# Mutating a nanobody against a Streptomyces carrier domain-containing protein

Target, a carrier domain-containing protein from Streptomyces: MDTPQAAHDRDIAWRIGRQVRSLLAVPDALTDDELAWADLFDHGLTSKEALVLVAWLKDEFGVNVQPRVVWGDPYVAALTELVASGGNGR

Starting nanobody (VHH): QVQLVESGGGLVQAGDSLRVSCAGSGFAFGPTPIGWFRQAPGKEREFVASIVSEVLTIYADSVRGRFTISRDNAESMMYLQMNSLKPEDTAVYYCAAIVRTPVSRGAGGRTLYWGQGTQVTVSS

In silico complex, binder last:
Amino acid sequence: MDTPQAAHDRDIAWRIGRQVRSLLAVPDALTDDELAWADLFDHGLTSKEALVLVAWLKDEFGVNVQPRVVWGDPYVAALTELVASGGNGR
Amino acid sequence: QVQLVESGGGLVQAGDSLRVSCAGSGFAFGPTPIGWFRQAPGKEREFVASIVSEVLTIYADSVRGRFTISRDNAESMMYLQMNSLKPEDTAVYYCAAIVRTPVSRGAGGRTLYWGQGTQVTVSS
């Protein structure tokens, strides 16, 4: 059973994964767990999608990150950790 | 530099328990997403379990309830406790980490690193 914090972080991961699927060409057979660890450049991440993700992360989670941080963190798992830690990329 | 070294694999019988370990070095362990994958002969590598944040653990459906992932940030160790093992769990188990490194030609990105793997064999 998830603690309240674990449930919160799981929701973050799920929401980021869903947004990534809407922006990129992710195979349907790839599970959410597998996607979290996939290199998003292999699935079509470009500078355009990185800018969309930055704007979306700010709107969705209040996280203010630079586009180069998204470009440098091309994993749903890494973006989830970033959001869960407050978004500073520290 | 960045290294991930698995240990603890072996030959066990169905129903047995086994704990595999991963030692990480050359990076800040605590803030790094870490996990276990496995690869059976002739199959693609598959996700087993991960720790994505301080509190979020994720398990593949095939191992949920039987396997427990944990980590000790002070010792830079990750563990996978495997209970009620089945022959289908036979695989090389790999430690994985998404590490922020300063060496990237891009500005300060994260890179996925893999260990060399440890063999787990479950006989029927």

The site is largely helical. Target Trp37 meets the nanobody's framework, CDR1 and CDR3. CDR2 lies along the target helix bearing Asp9 and Arg10, while CDR3 reaches the target loop around Asp73 and Tyr75.

Every structure and binding outcome here comes from computation, not experiment. Numbering is sequential along each chain, with no antibody scheme. Each round mutates the best nanobody so far, called the template.

## Round 1: Gly35Glu/Arg110Tyr

Predicted affinity falls far below the template's, and no reliable pose emerges. In the template, CDR1's Gly35 grazes target Trp37, while CDR3's Arg110 forms a salt bridge with target Asp73. Crowding the tryptophan with an acid, losing the bridge, or both could be responsible.

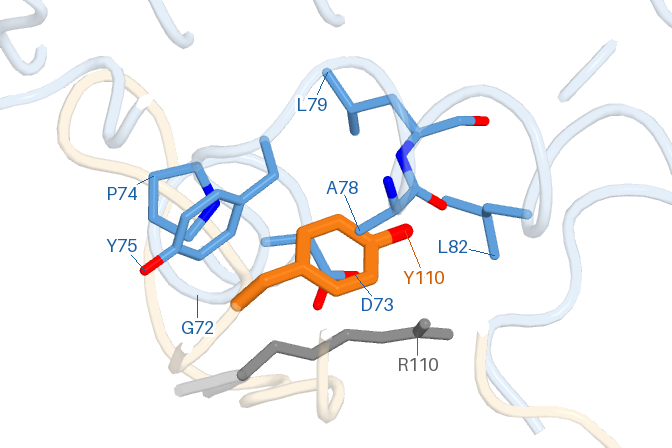
Arg110Tyr, overlaid on the template's pose near target Gly72, Asp73 and Ala78, with the old side chain gray, the new one orange and target residues blue. Each close-up shows one of several predicted models, with close polar atoms joined by dashes; some don't hold up in repeat predictions, and the text doesn't count them.

## Round 2: Val52Ile/Ile98Met

Modelled binding moves neither up nor down, so the template stays. Ile52 in CDR2 keeps target Ala77 and Thr80 and adds Trp37. Met98 in CDR3 keeps target Trp37 and Tyr75 and adds Ala77. Both remain hydrophobic and seem tolerated, but the extra packing brings no net gain.

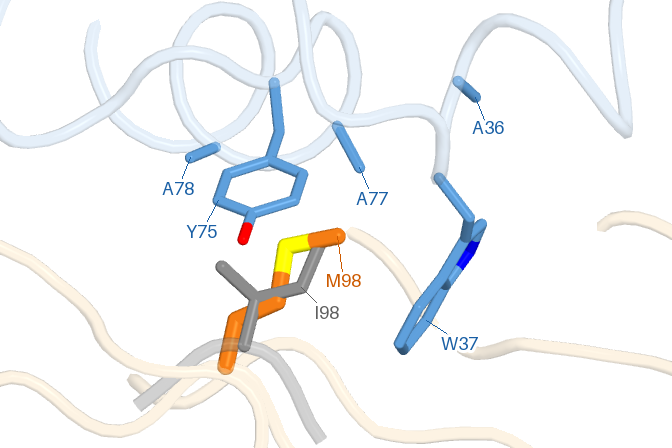
Ile98Met beside target Trp37, Tyr75 and Ala77.

## Round 3: Pro33Ile

The predicted interaction is greatly weakened, leaving no dependable pose. CDR1's Pro33 rests against target Trp37, Ala77 and Glu81. Isoleucine is also nonpolar, so those contacts do not explain the drop in this template.

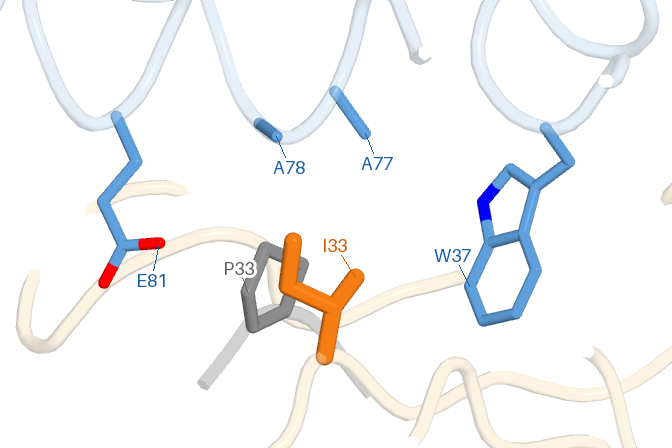
Pro33Ile near target Trp37, Ala77 and Glu81.

## Round 4: Ile58Asn/Ser104Gly

Predicted affinity increases, and this variant becomes the template. In CDR2, Ile58 lay against target Asp33, whereas Asn58 hydrogen-bonds to target Arg10. An amide plausibly suits these charged neighbours better than a hydrocarbon. CDR3 position 104 makes no lasting contact either way, but glycine could alter the loop, so neither mutation earns sole credit.

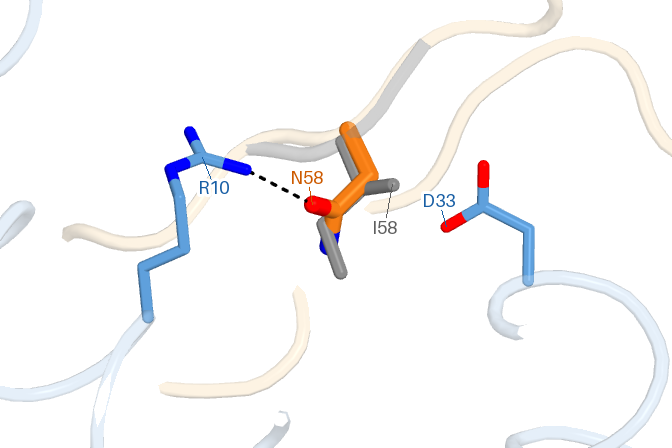
Ile58Asn with target Arg10 and Asp33.

## Round 5: Val55Gly/Leu56Val

Modelled binding moves sharply downward. In CDR2, Val55 packed against target Gln5 and Ala6, but glycine only brushes Ala6. Leu56 covered target Asp9 and Arg10, while the shorter valine meets Ala6 and Asp9. Trimming both side chains probably leaves this helix poorly covered.

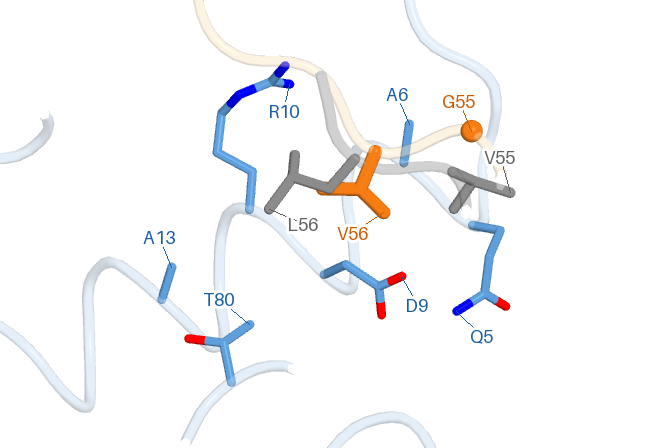
Val55Gly/Leu56Val along target Gln5, Ala6, Asp9 and Arg10.

## Round 6: Arg110Lys

The computed interaction is much weaker, with no credible pose. In the template, Arg110 bridges target Asp73 and Glu81, packs on Ala78 and forms a backbone hydrogen bond with Gly72. Lysine keeps the charge, which suggests that arginine's reach and broad guanidinium group matter too.

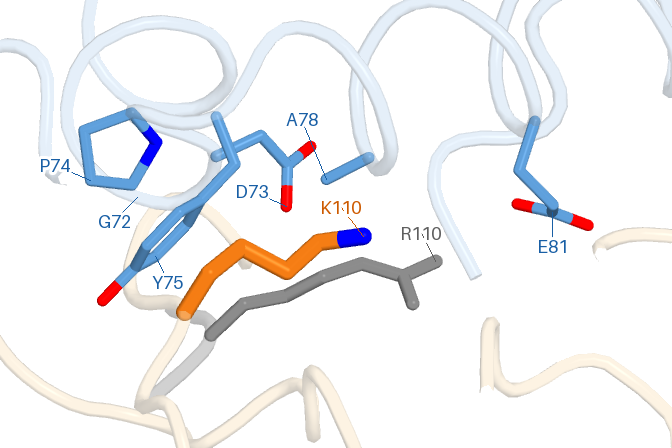
Arg110Lys, overlaid on the template's pose near target Gly72, Asp73 and Glu81.

## Round 7: Ser53Thr

Predicted affinity rises, and Thr53 joins the template. This CDR2 residue keeps serine's hydrogen bond to target Asp9 and now also packs against Asp9, Thr80 and Ala84. The added methyl group likely fills space without sacrificing the hydroxyl. The gain comes even though framework Phe47 loses contact with target Trp37.

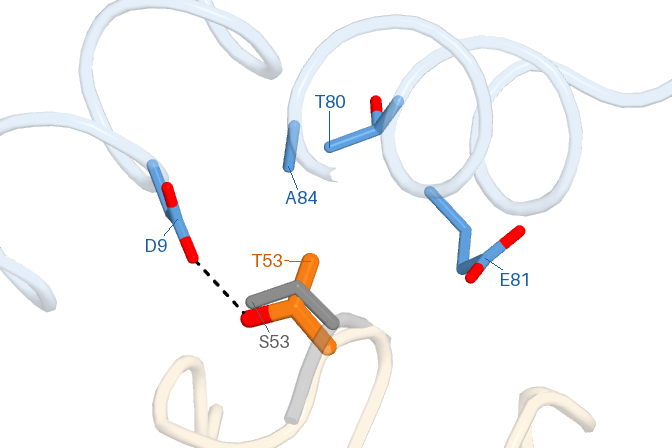
Ser53Thr among target Asp9, Thr80 and Ala84.

## Round 8: Pro33Ile/Val103Leu/Ala107Leu

Modelled binding moves upward, and all three mutations are carried forward. Ile33 keeps proline's contacts with target Trp37 and Ala77 and adds Ala78. Neither CDR3 leucine touches the target steadily, although Ala107 had skimmed target Arg68. Elsewhere, binder Phe47 regains target Trp37, Thr53 meets target Glu81, and Arg105 meets target Pro74.

Pro33Ile alone fared very badly in round 3. Its effect therefore seems to depend on the accompanying mutations or the updated template.

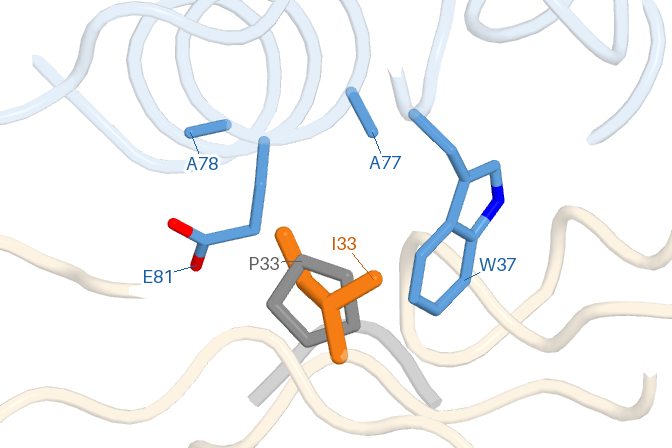
Pro33Ile beside target Trp37, Ala77 and Ala78.

## Round 9: Gly35Asp/Gly109Tyr

The predicted interaction is severely weakened, and the pose becomes uncertain. Gly35 sits just at target Trp37, and CDR3's Gly109 at the edge of target Gly72 and Asp73. Light contact need not mean spare room: either glycine may allow a close approach that a side chain would block.

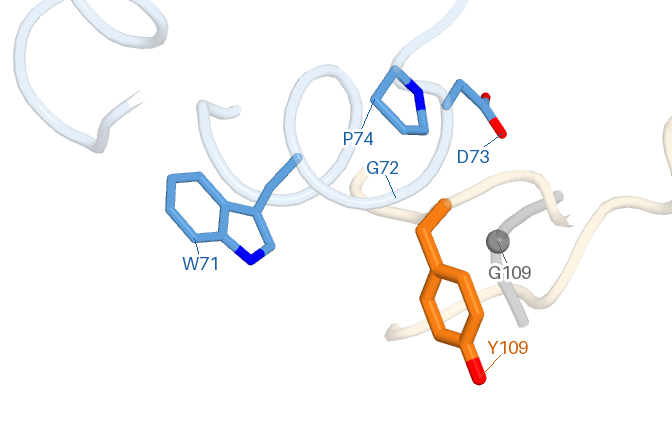
Gly109Tyr, overlaid on the template's pose near target Trp71, Gly72 and Asp73.

## Round 10: Arg100Lys/Arg105Leu

Predicted affinity decreases. In the template's CDR3, Arg100 pairs with target Asp73, while Arg105 pairs with target Asp39 and lies against Phe41, Gly72 and Pro74. Neither replacement holds a steady contact. The lost salt bridges are a likely cause, though their shares cannot be separated.

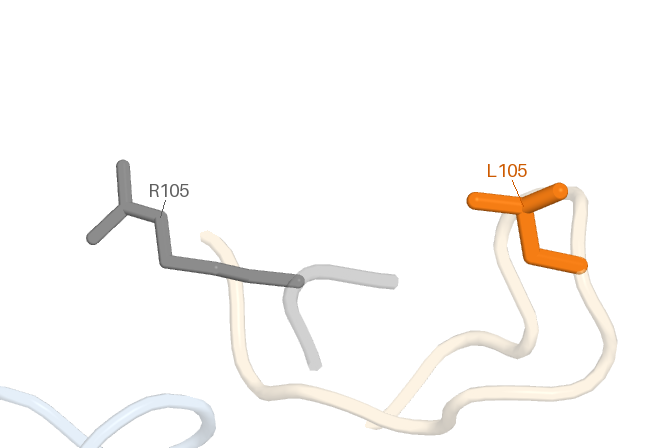
Arg105Leu, with the old binder overlaid on the new pose and no target residue near enough to draw.

## Round 11: Ile33Asp/Ala96Asp

Modelled binding drops steeply, with no trustworthy pose. Ile33 and CDR3's Ala96 both pack on target Trp37, and Ile33 also covers target Ala77 and Ala78. Burying carboxylates against this nonpolar patch would probably cost their hydration and offer little in return.

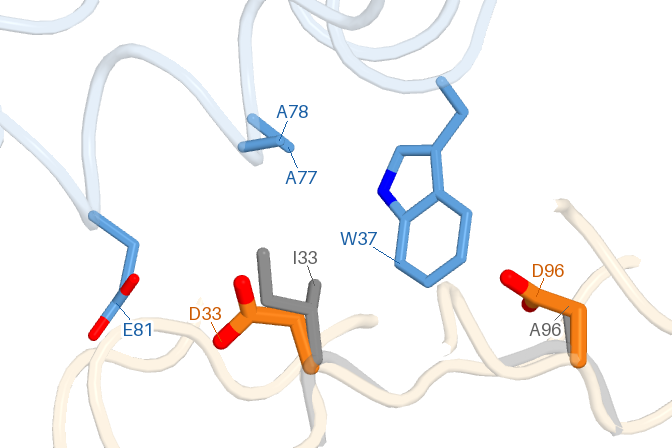
Ile33Asp/Ala96Asp, overlaid on the template's pose near target Trp37, Ala77 and Ala78.

## Round 12: Thr57Lys/Ala97Ile

The predicted interaction is preserved, and the template stays. CDR2 position 57 hydrogen-bonds to target Arg10 through its backbone, which lysine supplies as well as threonine. CDR3 position 97 only grazes target Trp37 before and after. Neither side chain appears to contribute much.

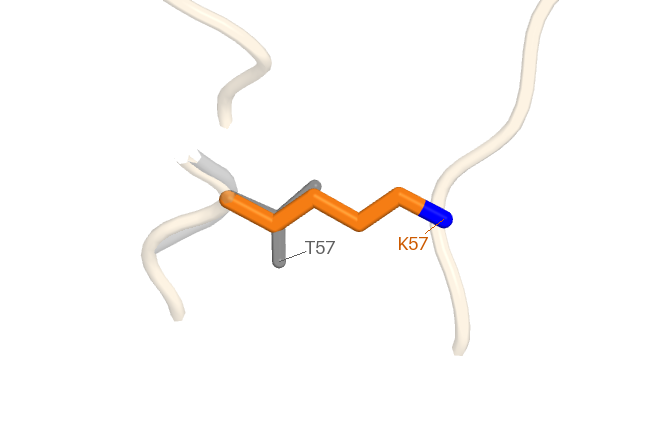
Thr57Lys, with no target residue near enough to draw.

## Round 13: Asn58Trp/Tyr59His/Gly106Tyr

Predicted affinity is greatly decreased. Trp58 trades asparagine's hydrogen bond to target Arg10 for one to Asp33, and packs on Arg10 and Ala13. His59 loses tyrosine's faint touch on target Asp33. In CDR3, Tyr106 reaches target Phe41 and Trp71, where glycine only skirted Gly72.

Meanwhile, binder Thr57 loses its backbone bond to target Arg10. Binder Arg64 gains a salt bridge with target Asp2 but nears the like charge of Arg10. The added bulk may shift CDR2 out of place.

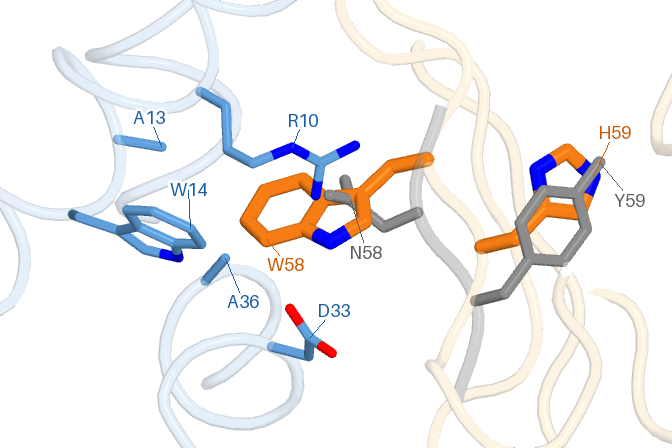
Asn58Trp/Tyr59His near target Arg10, Ala13 and Asp33.

## Round 14: Ile33Tyr/Arg105Leu/Leu112Thr

Modelled binding moves far downward, without a convincing pose. Tyrosine may be too large for Ile33's place beside target Trp37, and Leu105 cannot form a salt bridge with target Asp39. In CDR3, threonine offers less nonpolar surface than Leu112, which packs on target Trp37 and Tyr75. Any of these could contribute.

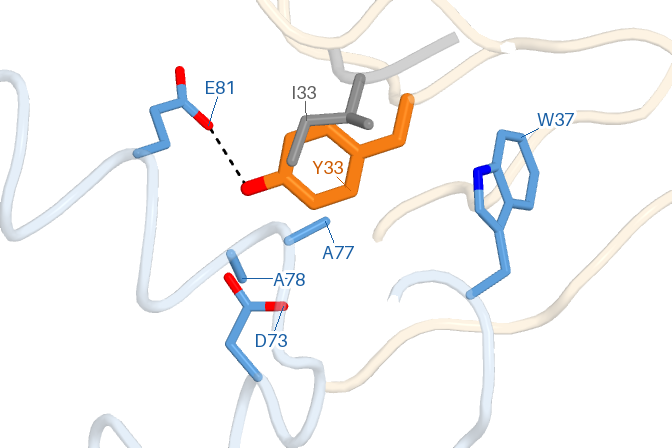
Ile33Tyr near target Trp37, Ala77 and Ala78.

## Round 15: Val52Ile/Arg100Leu/Arg110Trp

The computed interaction is weakened considerably. Ile52 keeps valine's contacts with target Ala77 and Thr80, but Leu100 loses target Asp73. Trp110 packs on target Tyr75 and Ala78 without arginine's salt bridges or hydrogen bonds. Binder Arg105 also loses target Asp39. Hydrophobic packing seems a poor substitute for this polar network.

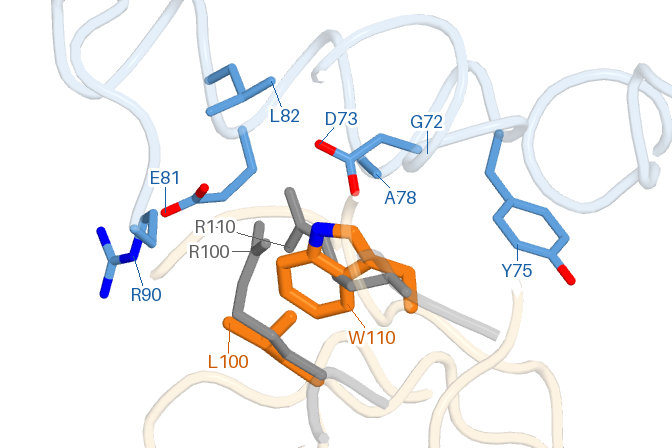
Arg100Leu/Arg110Trp near target Asp73, Tyr75, Ala78 and Glu81.

## Round 16: Gly35Met/Thr53Lys/Ala96Met

Predicted affinity falls sharply, and no reliable pose remains. The methionines replace small residues beside target Trp37 and may crowd it. Lysine might seem suited to target Asp9 and Glu81, but it removes the compact hydroxyl-bearing side chain with which Thr53 engages them. The causes cannot be separated.

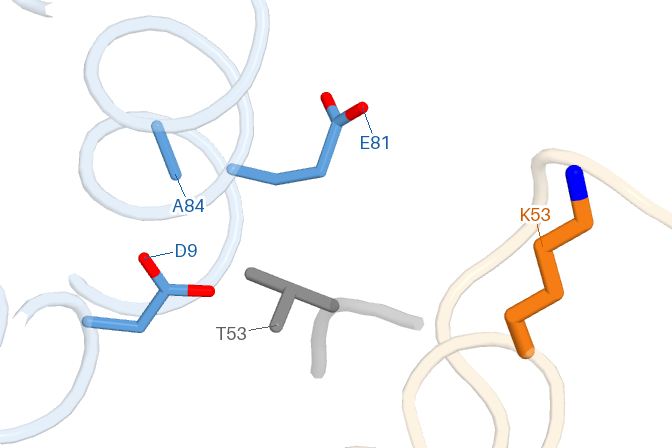
Thr53Lys, overlaid on the template's pose near target Asp9, Glu81 and Ala84.

## Round 17: Thr53Tyr/Val55Gln/Arg105Leu

Modelled binding declines steeply, leaving the pose unresolved. Tyrosine carries its hydroxyl much farther out than Thr53, perhaps too far for target Asp9. Glutamine puts a polar group where Val55 packs on target Gln5 and Ala6, and Leu105 again removes the charge facing target Asp39.

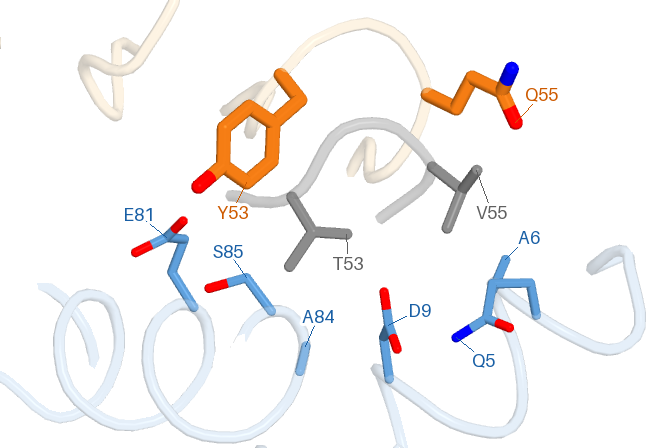
Thr53Tyr/Val55Gln, overlaid on the template's pose near target Gln5, Ala6 and Asp9.

## Round 18: Val52Asp/Leu56Phe/Ala97Glu

The predicted interaction is far weaker, with no dependable pose. Asp52 brings charge to valine's spot against target Ala77 and Thr80, and Glu97 adds another near target Trp37. Phenylalanine may also fit less well than Leu56 over target Asp9 and Arg10. Acids could be especially unwelcome on this already acidic target.

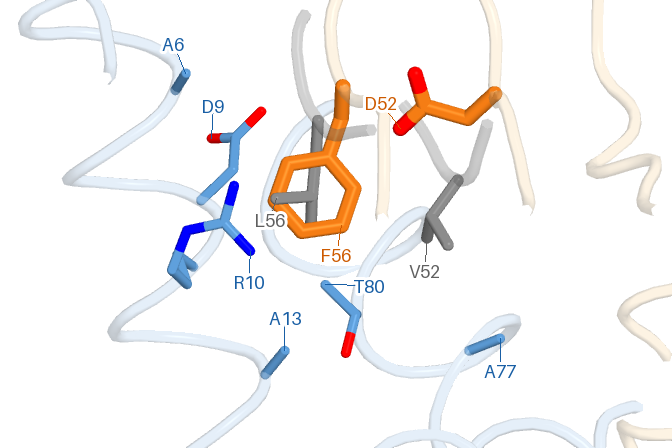
Val52Asp/Leu56Phe, overlaid on the template's pose near target Asp9, Arg10, Ala77 and Thr80.

## Round 19: Val52Ile

Predicted affinity matches the template's, and valine stays. Isoleucine meets the same target residues, Ala77 and Thr80, while binder Thr53 loses target Glu81. This neutral result points to the arginine replacements as the likely cause of round 15's drop.

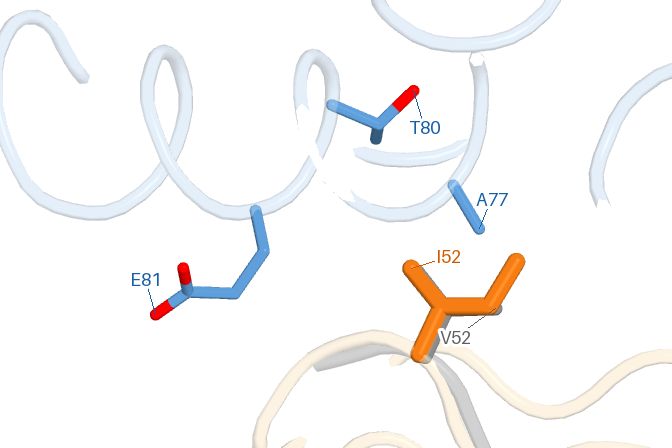
Val52Ile beside target Ala77, Thr80 and Glu81.

## The resulting design

The best design is the round 8 template, carrying Pro33Ile/Ser53Thr/Ile58Asn/Val103Leu/Ser104Gly/Ala107Leu. It is predicted to bind far better than the starting nanobody, and its interface is modelled with confidence.

Final sequence: QVQLVESGGGLVQAGDSLRVSCAGSGFAFGPTIIGWFRQAPGKEREFVASIVTEVLTNYADSVRGRFTISRDNAESMMYLQMNSLKPEDTAVYYCAAIVRTPLGRGLGGRTLYWGQGTQVTVSS

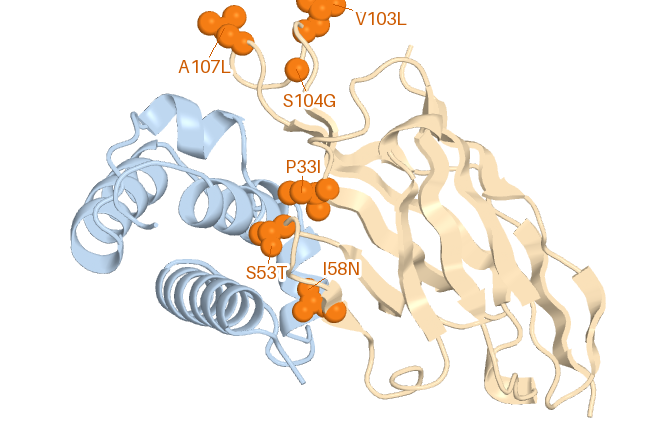
The final complex, with the target pale blue, the binder pale orange and side chains that differ from the start as orange spheres.

## What this target wants

The predictions favor a nonpolar cradle for target Trp37, built from binder Ile33, Phe37, Phe47, Ala96, Ile98 and Leu112, with Ser50 alongside. Ile33 helps only in context, if at all. Binder Gly35 and Ala96 are best left small, since every variant enlarging either fared badly, though always with other mutations present.

In CDR3, they favor arginines: Arg100 for target Asp73, Arg105 for target Asp39, and Arg110 for target Asp73 and Glu81. The evidence is clearest at position 110, where even lysine does not substitute.

In CDR2, they favor a compact hydroxyl at Thr53 for target Asp9, an amide at Asn58 for target Arg10, and aliphatic side chains at 52, 55 and 56. Valine and isoleucine serve about equally at 52.

The changes to avoid, on these predictions, are acids near target Trp37, replacement of the CDR3 arginines, trimming binder Val55 and Leu56 together, and bulky aromatics in place of compact interface residues.